# Nanobody design against RNA polymerase subunit sigma-24

The binder covers a mostly helical surface of RNA polymerase subunit sigma-24 from Verrucomicrobiota, where arginines border a leucine-rich patch and a neighbouring loop. All structures and outcomes here are computer predictions, and none has been measured.

Target sequence: MEHAESLFQTHSGSGDALSEDRIFERTWAETLVTGGLDRLAAFYKTEGKEKLFEELRVFLPGSEAPLPSYAALAVRLGTQESTLRSHVTRLRARYREALREEVRHTVQTDGEVDAELRELLRVLTAS

Starting nanobody: QVQLVESGGGSVQAGGSLRLSCAASGYTLSDYIVGWFRQAPGKEREGVAALSGVNGKTYYADSVKGRFTVSLDNAKNTVYLQMNSLKPEDTALYYCAANFGIFIRGLDDNYFDYWGQGTQVTVSA

Folding the sequences together gives this model.
């Protein structure tokens, strides 16, 4: 199971003190992201697609790493660009759904989910 | 399913202004990176501008920097491209595109999952 820390690799600010609110927000965000990634990985495992998930997870939000070109990746994986593009589009959509499900458990109503997801994503960019 | 509909295109004389709109349905653009692309006759499609709905950062092609501004209206779930000081070389079919993401990775169209059908901008001398 992969933790949210793989999306952040390095905690911010060891030389700068973080406020208690920012530490709390980061812990909250890491918990939800970890849960979302676990949910997503479990879905791909159920489909027998664990290897596909590991190959394409670089395309998920939260990473600042340069993305490989579809052309180069298609050659490396022995497949077509159109196939990879479809896989990545579906992966991103499913991850968004997984994060929404994690967030749903933290709010009272469905109407609050989009605002809370936005807050999660904001905290991820503040690091 | 994300659907993107562009509007606001038209004809204008050089030096004029237009504002393009990209209305989204299906998902909230504040979770997405939104890009504007254009394709002139006989040329490859090129990226013009992008905005991260999450962190508000923007990125512009050098050819439009200082003249074009991209912005997001969360309440209307709509992204705008304000185009000022238009030149004949800005004549093109303009597309809106989006993907779920936080950080703008550049203006390559390979990074965008969802696309509108385009709106025409024509700038006469």
């Amino acid at each position: 199971m992969e933790h949210a820390e793989s999306l952040f690799q390095t905690h911010s600010g060891s030389g700068d003190a973080l406020s208690e609110d920012r530490i709390f927000e980061r812990t909250w965000a890491e918990t939800l992201v970890t849960g979302g990634l676990d949910r997503l990985a479990a879905f791909y495992k159920t489909e027998g697609k664990e290897k596909l998930f590991e190959e394409l997870r670089v395309f998920l939000p939260g990473s600042e790493a340069p993305l490989p070109s579809y052309a180069a990746l298609a050659v490396r994986l022995g497949t077509q660009e159109s196939t990879l593009r479809s896989h990545v589009t579906r992966l991103r959509a499913r991850y968004r759904e997984a994060l929404r499900e994690e967030v749903r458990h933290t709010v009272q109503t469905d109407g609050e989910v989009d605002a809370e997801l936005r807050e999660l994503l904001r905290v991820l960019t503040a690091s | 399913q994300v659907q993107l509909v562009e509007s606001g295109g038209g004809s204008v004389q050089a030096g004029g202004s237009l504002r393009l709109s990209c209305a989204a349905s299906g998902y909230t653009l504040s979770d997405y990176i939104v890009g504007w692309f254009r394709q002139a006759p006989g040329k490859e499609r090129e990226g013009v501008a992008a905005l991260s709905g999450v962190n508000g950062k923007t990125y512009y092609a050098d050819s439009v920097k200082g003249r074009f501004t991209v912005s997001l209206d969360n309440a209307k779930n709509t992204v705008y491209l304000q185009m000022n000081s238009l030149k004949p070389e800005d004549t093109a079919l303009y597309y809106c595109a989006a993907n779920f993401g936080i950080f703008i990775r550049g203006l390559d169209d390979n990074y965008f999952d969802y696309w509108g059908q385009g709106t025409q901008v024509t700038v006469s001398a």

Numbering runs sequentially along each chain, without an antibody scheme, and mutations are always in the binder. The reference is the best design so far, initially the starting nanobody, and each variant is made from it.

1. The variant with Y27W and N55F is predicted to associate with the target far less readily than the reference. In the reference, Y27 of CDR1 lies against target R96, while N55 of CDR2 only grazes target T125. Both replacements add bulk that may be hard to accommodate, but the variant has no reliable pose to show which is at fault.

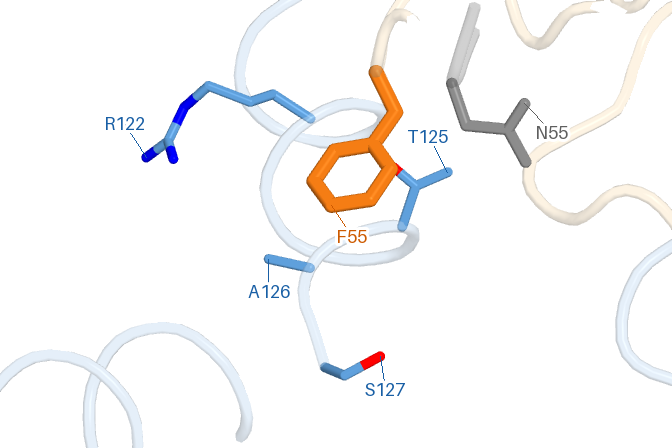
N55F near target R122 and T125, with the old side chain in gray, the new one in orange and target residues in blue. Here and below, any dashes link polar atoms that lie close in one sampled model; the description keeps to bonds found in a majority of the models.

2. Predicted affinity for the target after Y27W, Y32D and F100Q: greatly reduced. All three original rings touch target R96, and F100 of CDR3 also nestles against target P61, L99 and L121. No dependable complex emerges. Replacing two rings with polar groups plausibly strips away nonpolar packing, even though aspartate could in principle pair with arginine.

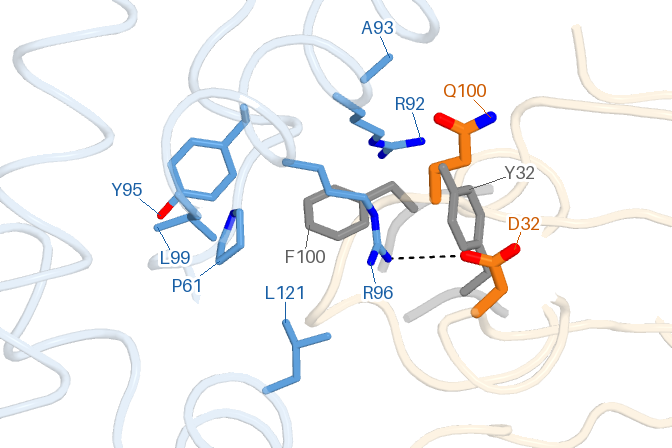
F100Q and Y32D with target P61, R96, L99 and L121.

3. The binder is altered by V54H, F100Q and D113E. Its modelled grip on the target is thereby much loosened. V54 normally rests on target L121, while D113 hydrogen-bonds to target T89 and forms a salt bridge with target R92. Glutamate keeps the charge but reaches farther, and the other two mutations put polar groups against nonpolar surface. Any of these could matter, and the variant cannot be placed with confidence.

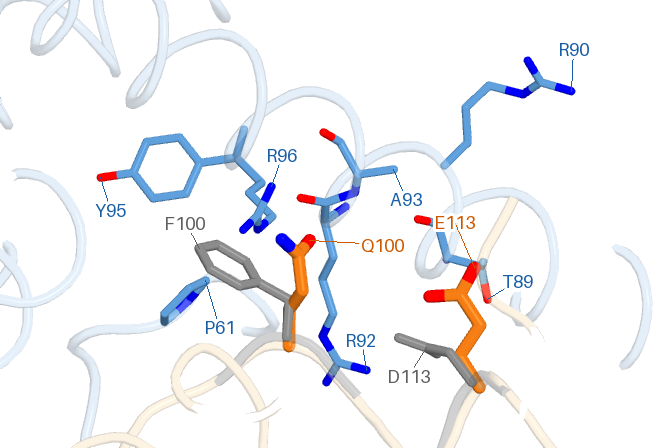
F100Q and D113E, laid onto the reference pose, with target P61, T89, R92 and R96.

4. The I102L variant is expected to associate more readily than the reference. Isoleucine at this CDR3 position contacts target P61, L121 and T125, and leucine keeps these while adding target L124. Moving the branch one carbon outward probably fits the patch better without changing the chemistry. Elsewhere, binder V54 gains target T125, while binder S30 loses its packing against target R118 and binder F103 withdraws from target G62 and E64. I102L is carried forward.

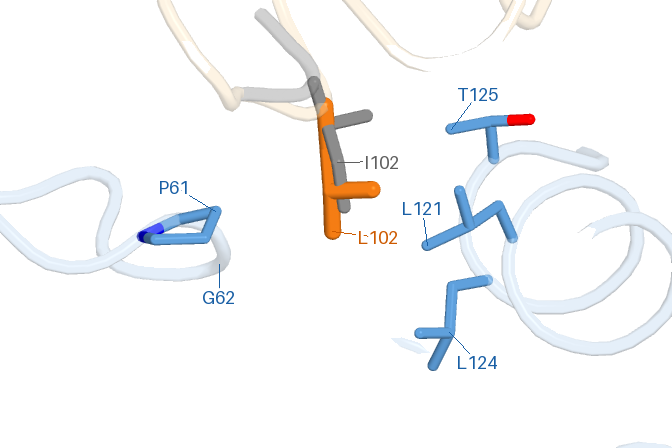
I102L among target P61, L121, L124 and T125.

5. Computed affinity after Y32W, F100S and D113R: sharply reduced. In the reference, Y32 leans on target R96, and the contacts of F100 now include target Y95. Serine is too small to fill the phenylalanine's space, and D113R puts a positive charge where an acid pairs with target R92. Both are likely liabilities, though no trustworthy pose is available to separate them from the larger ring at binder position 32.

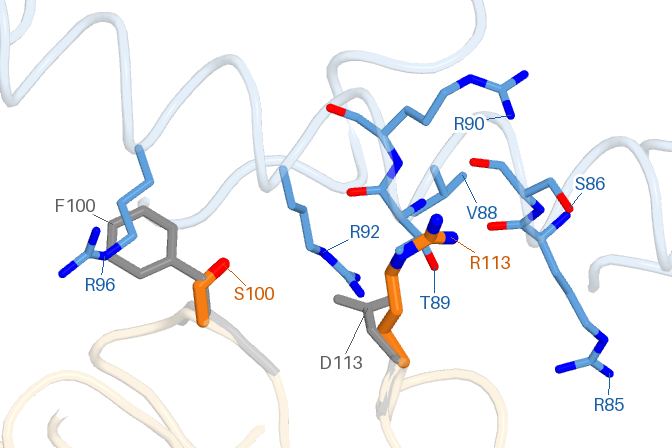
F100S and D113R, laid onto the reference pose, with target R85, T89, R92 and R96.

6. The binder receives N99W, G101A and F103Y, all in CDR3. Its predicted grip is thereby tightened considerably. N99 only brushes target R92, whereas tryptophan packs against it, as broad rings often do with arginine. Y103 forms a hydrogen bond to the backbone of target L124, where phenylalanine simply rests on target T125. A101, like glycine, hardly reaches target P61, but may stiffen the binder's loop. Binder R105 loses its contact with target L67. This variant cannot divide the credit, and all three mutations enter the reference.

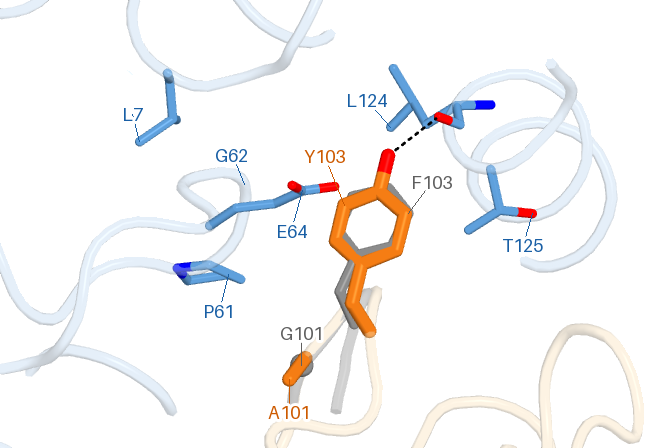
F103Y and G101A with target P61, L124 and T125.

7. The variant with G53A and Y114Q is predicted to associate less readily than the reference. Position 53 in CDR2 makes no lasting target contact with either side chain. Y114 lies against target T89, which glutamine scarcely reaches, and neighbouring binder D113 loses its hydrogen bond to that threonine. The ring may therefore support this end of CDR3, although an indirect effect of G53A remains possible.

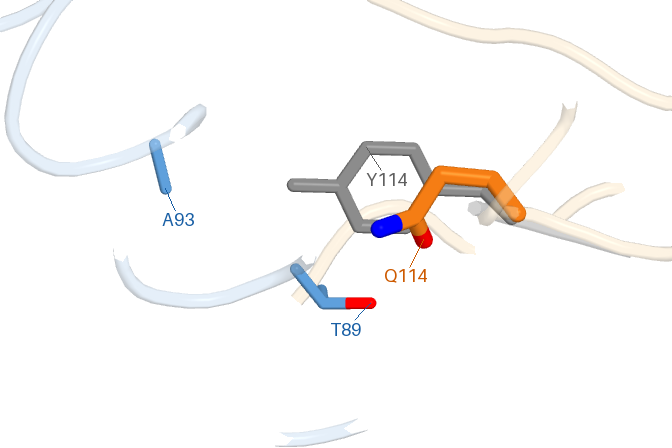
Y114Q beside target T89 and A93.

8. Expected affinity after Y32L, L102V and Y111P: much reduced. In the reference, Y32 touches target R96, L102 touches target L124 and T125, and Y111 packs against target L67 while its backbone hydrogen-bonds to target R92. Valine shortens the reach into the leucine patch, and proline could distort the CDR3 backbone. With no credible pose for the variant, both explanations are tentative.

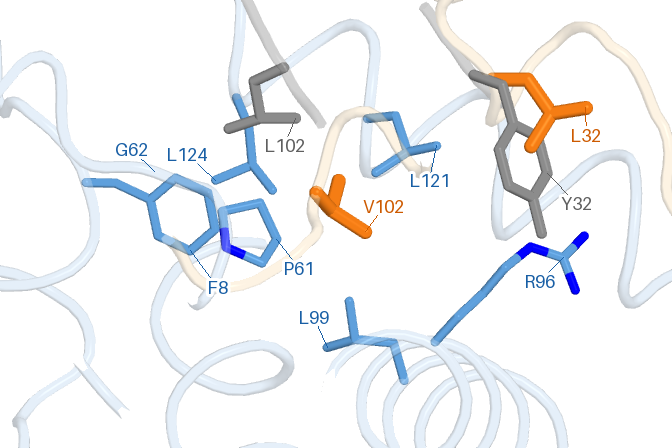
L102V and Y32L, laid onto the reference pose, with target P61, R96, L121 and L124.

9. The binder is altered by Y27M and Y111Q. Its modelled grip is thereby tightened. By this stage Y27 has no steady target contact, and methionine makes none either. Q111 preserves the contact with target L67 and the backbone bond to target R92, and adds another hydrogen bond to that arginine, a natural partner for its amide. Binder L102 and R105 regain target P61 and L67 respectively, and the backbone of binder N110 bonds to target R85 again. The contacts point toward Y111Q without isolating it, and both mutations are kept.

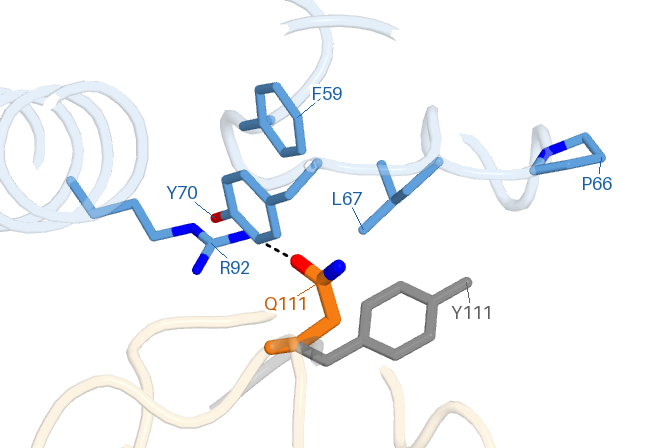
Y111Q with target L67, Y70 and R92.

10. The variant with S30G, Y103L and R105L is computed to associate far less readily than the reference. Binder position 30 only skims target R118 before and after. Y103 holds target L124 and T125, while R105 bonds to the backbone of target S63 and lies along target L67. Neither leucine keeps a steady contact, probably because both lack the reach and polar tip of the originals. Binder N110 and Q111 also each lose a hydrogen bond, and a new salt bridge from binder D31 to target R118 evidently does not compensate.

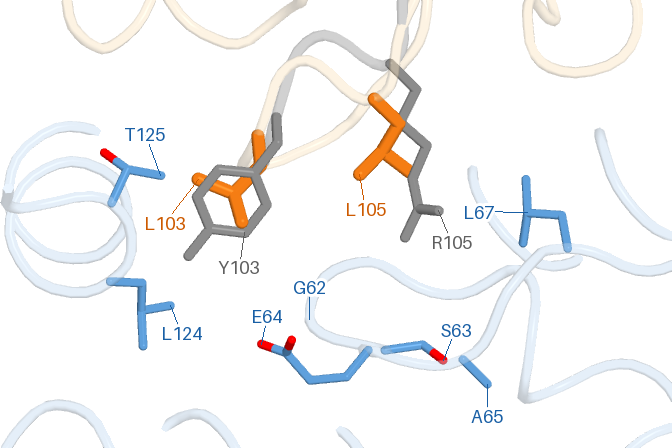
Y103L and R105L with target S63, L67, L124 and T125.

11. Predicted affinity after N55S, Y103R and D113S: greatly reduced. N55 is peripheral, but Y103 engages the end of the target's last helix and D113 pairs with target R92. Removing an acid while adding an arginine probably suits this positively charged surface poorly. The variant adopts no convincing pose, so the individual effects are unresolved.

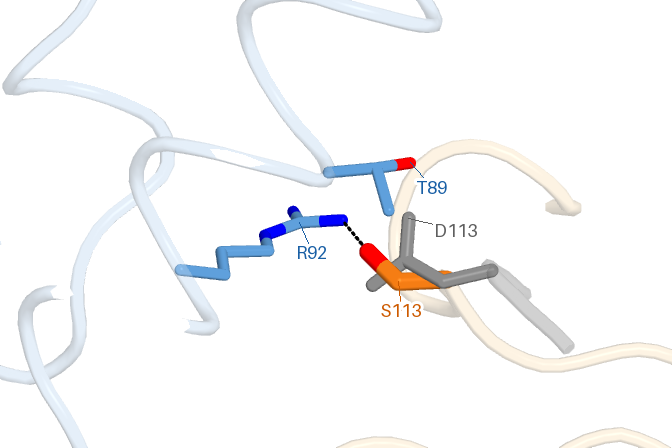
D113S beside target T89 and R92.

12. The binder takes on T28K, Y32G and R105I. Its computed grip is thereby loosened severely. In the reference, T28 grazes target R96, Y32 packs against it, and R105 holds target S63 and L67. None of the replacements makes a steady contact. The pose shifts, and binder D31 trades its salt bridge with target R96 for one with target R118. Binder F100 leaves target P61 and Y95, and binder R45 approaches the like-charged target R85. The lost side chains seem to help orient the whole nanobody.

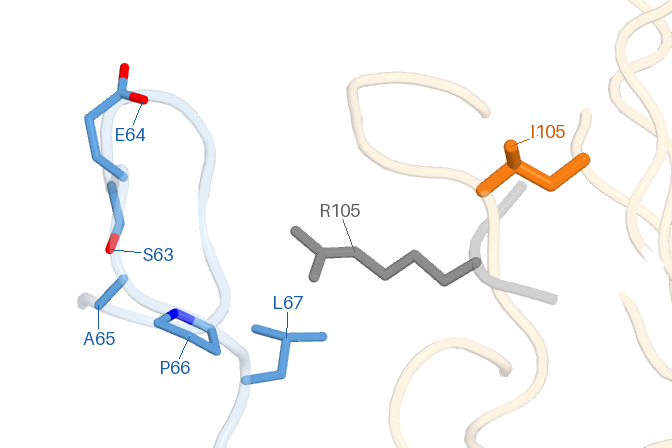
R105I beside the target loop from S63 to L67.

13. The variant with Y32V and R105I is expected to associate much less readily than the reference. It again removes the ring beside target R96 and the hydrogen-bond donor to target S63, this time leaving no reliable pose. Branched nonpolar side chains appear to be poor substitutes at one or both positions.

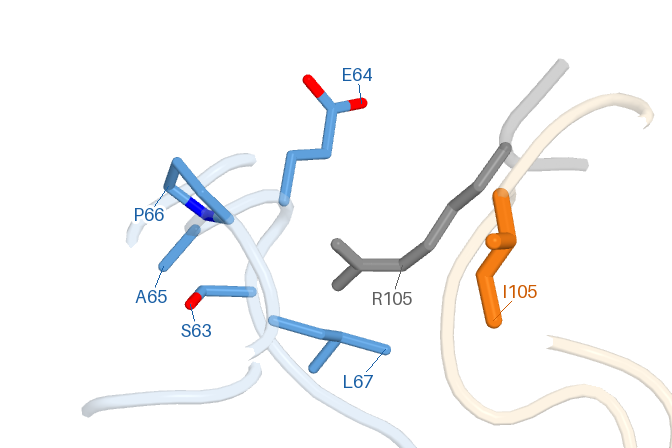
R105I, laid onto the reference pose, with target S63, A65 and L67.

14. Modelled affinity after Y103F: essentially unchanged. Phenylalanine gives up the hydrogen bond to the backbone of target L124 but still rests on target T125. The hydroxyl thus seems to add little, which makes it an unlikely source of the gain in variant 6. The reference retains Y103.

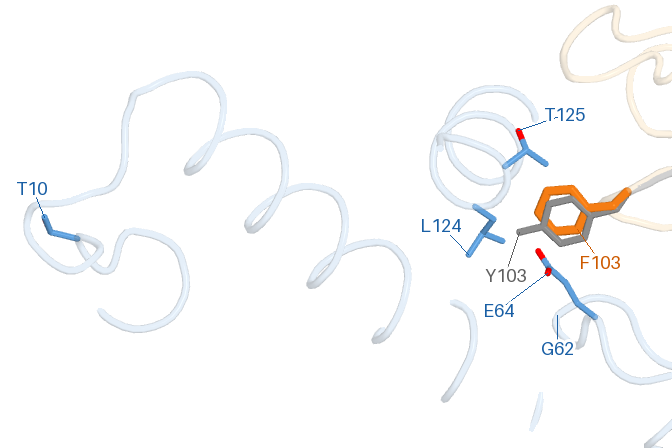
Y103F beside target L124 and T125.

15. The binder is altered by W99N and Y103F. Its predicted grip stays about as it was. W99 lies against target L67 and R92, whereas asparagine only brushes the arginine. The pose shifts, and F103 moves to target P61, R92 and Y95. Binder D31 and Y32 lose target R96, while new contacts, including binder N55 with target T125 and binder L102 with target L121, may compensate. Only A101 remains from variant 6, hinting that it matters, but the altered pose and later mutations prevent a firm attribution. The reference is unchanged.

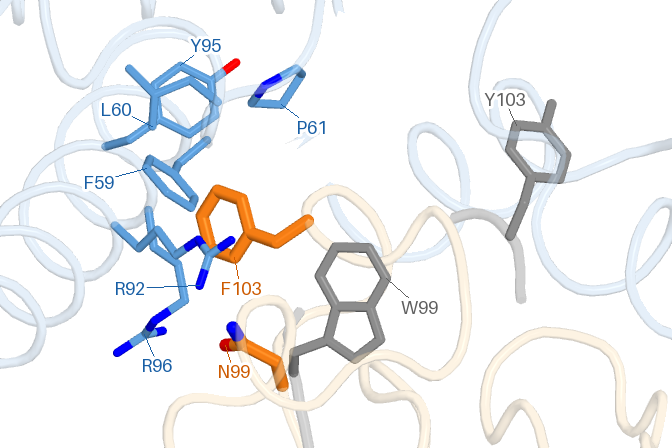
Y103F and W99N, with the reference laid onto the new pose, near target P61, R92 and Y95.

16. The F100W variant is predicted to associate far less readily than the reference. Phenylalanine fits among target P61, Y95, R96, L99 and L121, while tryptophan loses the first two and reaches target L117. The binder shifts, its D31 and Y32 let go of target R96, and its R45 nears target R85. This lone mutation suggests that the larger ring cannot fit without displacing its neighbours.

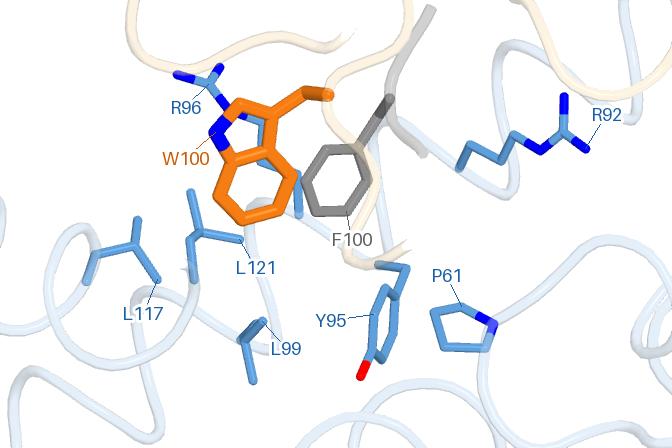
F100W among target P61, Y95, R96, L117 and L121.

The best design is variant 9, which carries Y27M, N99W, G101A, I102L, F103Y and Y111Q. Its interface is modelled with confidence, and it is predicted to bind far better than the starting nanobody.

Final sequence: QVQLVESGGGSVQAGGSLRLSCAASGMTLSDYIVGWFRQAPGKEREGVAALSGVNGKTYYADSVKGRFTVSLDNAKNTVYLQMNSLKPEDTALYYCAAWFALYIRGLDDNQFDYWGQGTQVTVSA

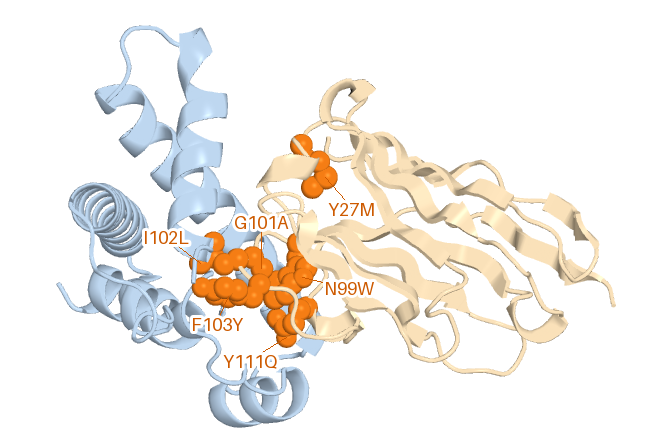
The whole final complex, with the target in pale blue, the binder in pale orange and side chains that differ from the start as orange spheres.

Against this target, the predictions favor an interface carried by CDR3, with carefully sized nonpolar side chains: phenylalanine at binder position 100, between target P61, R96 and L121, and leucine at 102, reaching target L124. Either tyrosine or phenylalanine serves at 103. Binder W99 and A101 belong to a favorable combination, although the tryptophan appears replaceable.

On the less direct evidence of combined mutations, the predictions also favor partners for the target's arginines: a ring at binder position 32 beside the D31 salt bridge to target R96, and glutamine at 111 and aspartate at 113 facing target R92. Arginine at 105 suits the target loop, and tyrosine at 114 suits target T89. The changes to avoid are a larger or polar residue at 100, short or aliphatic replacements at 32 and 105, and loss of the negative charge at 113.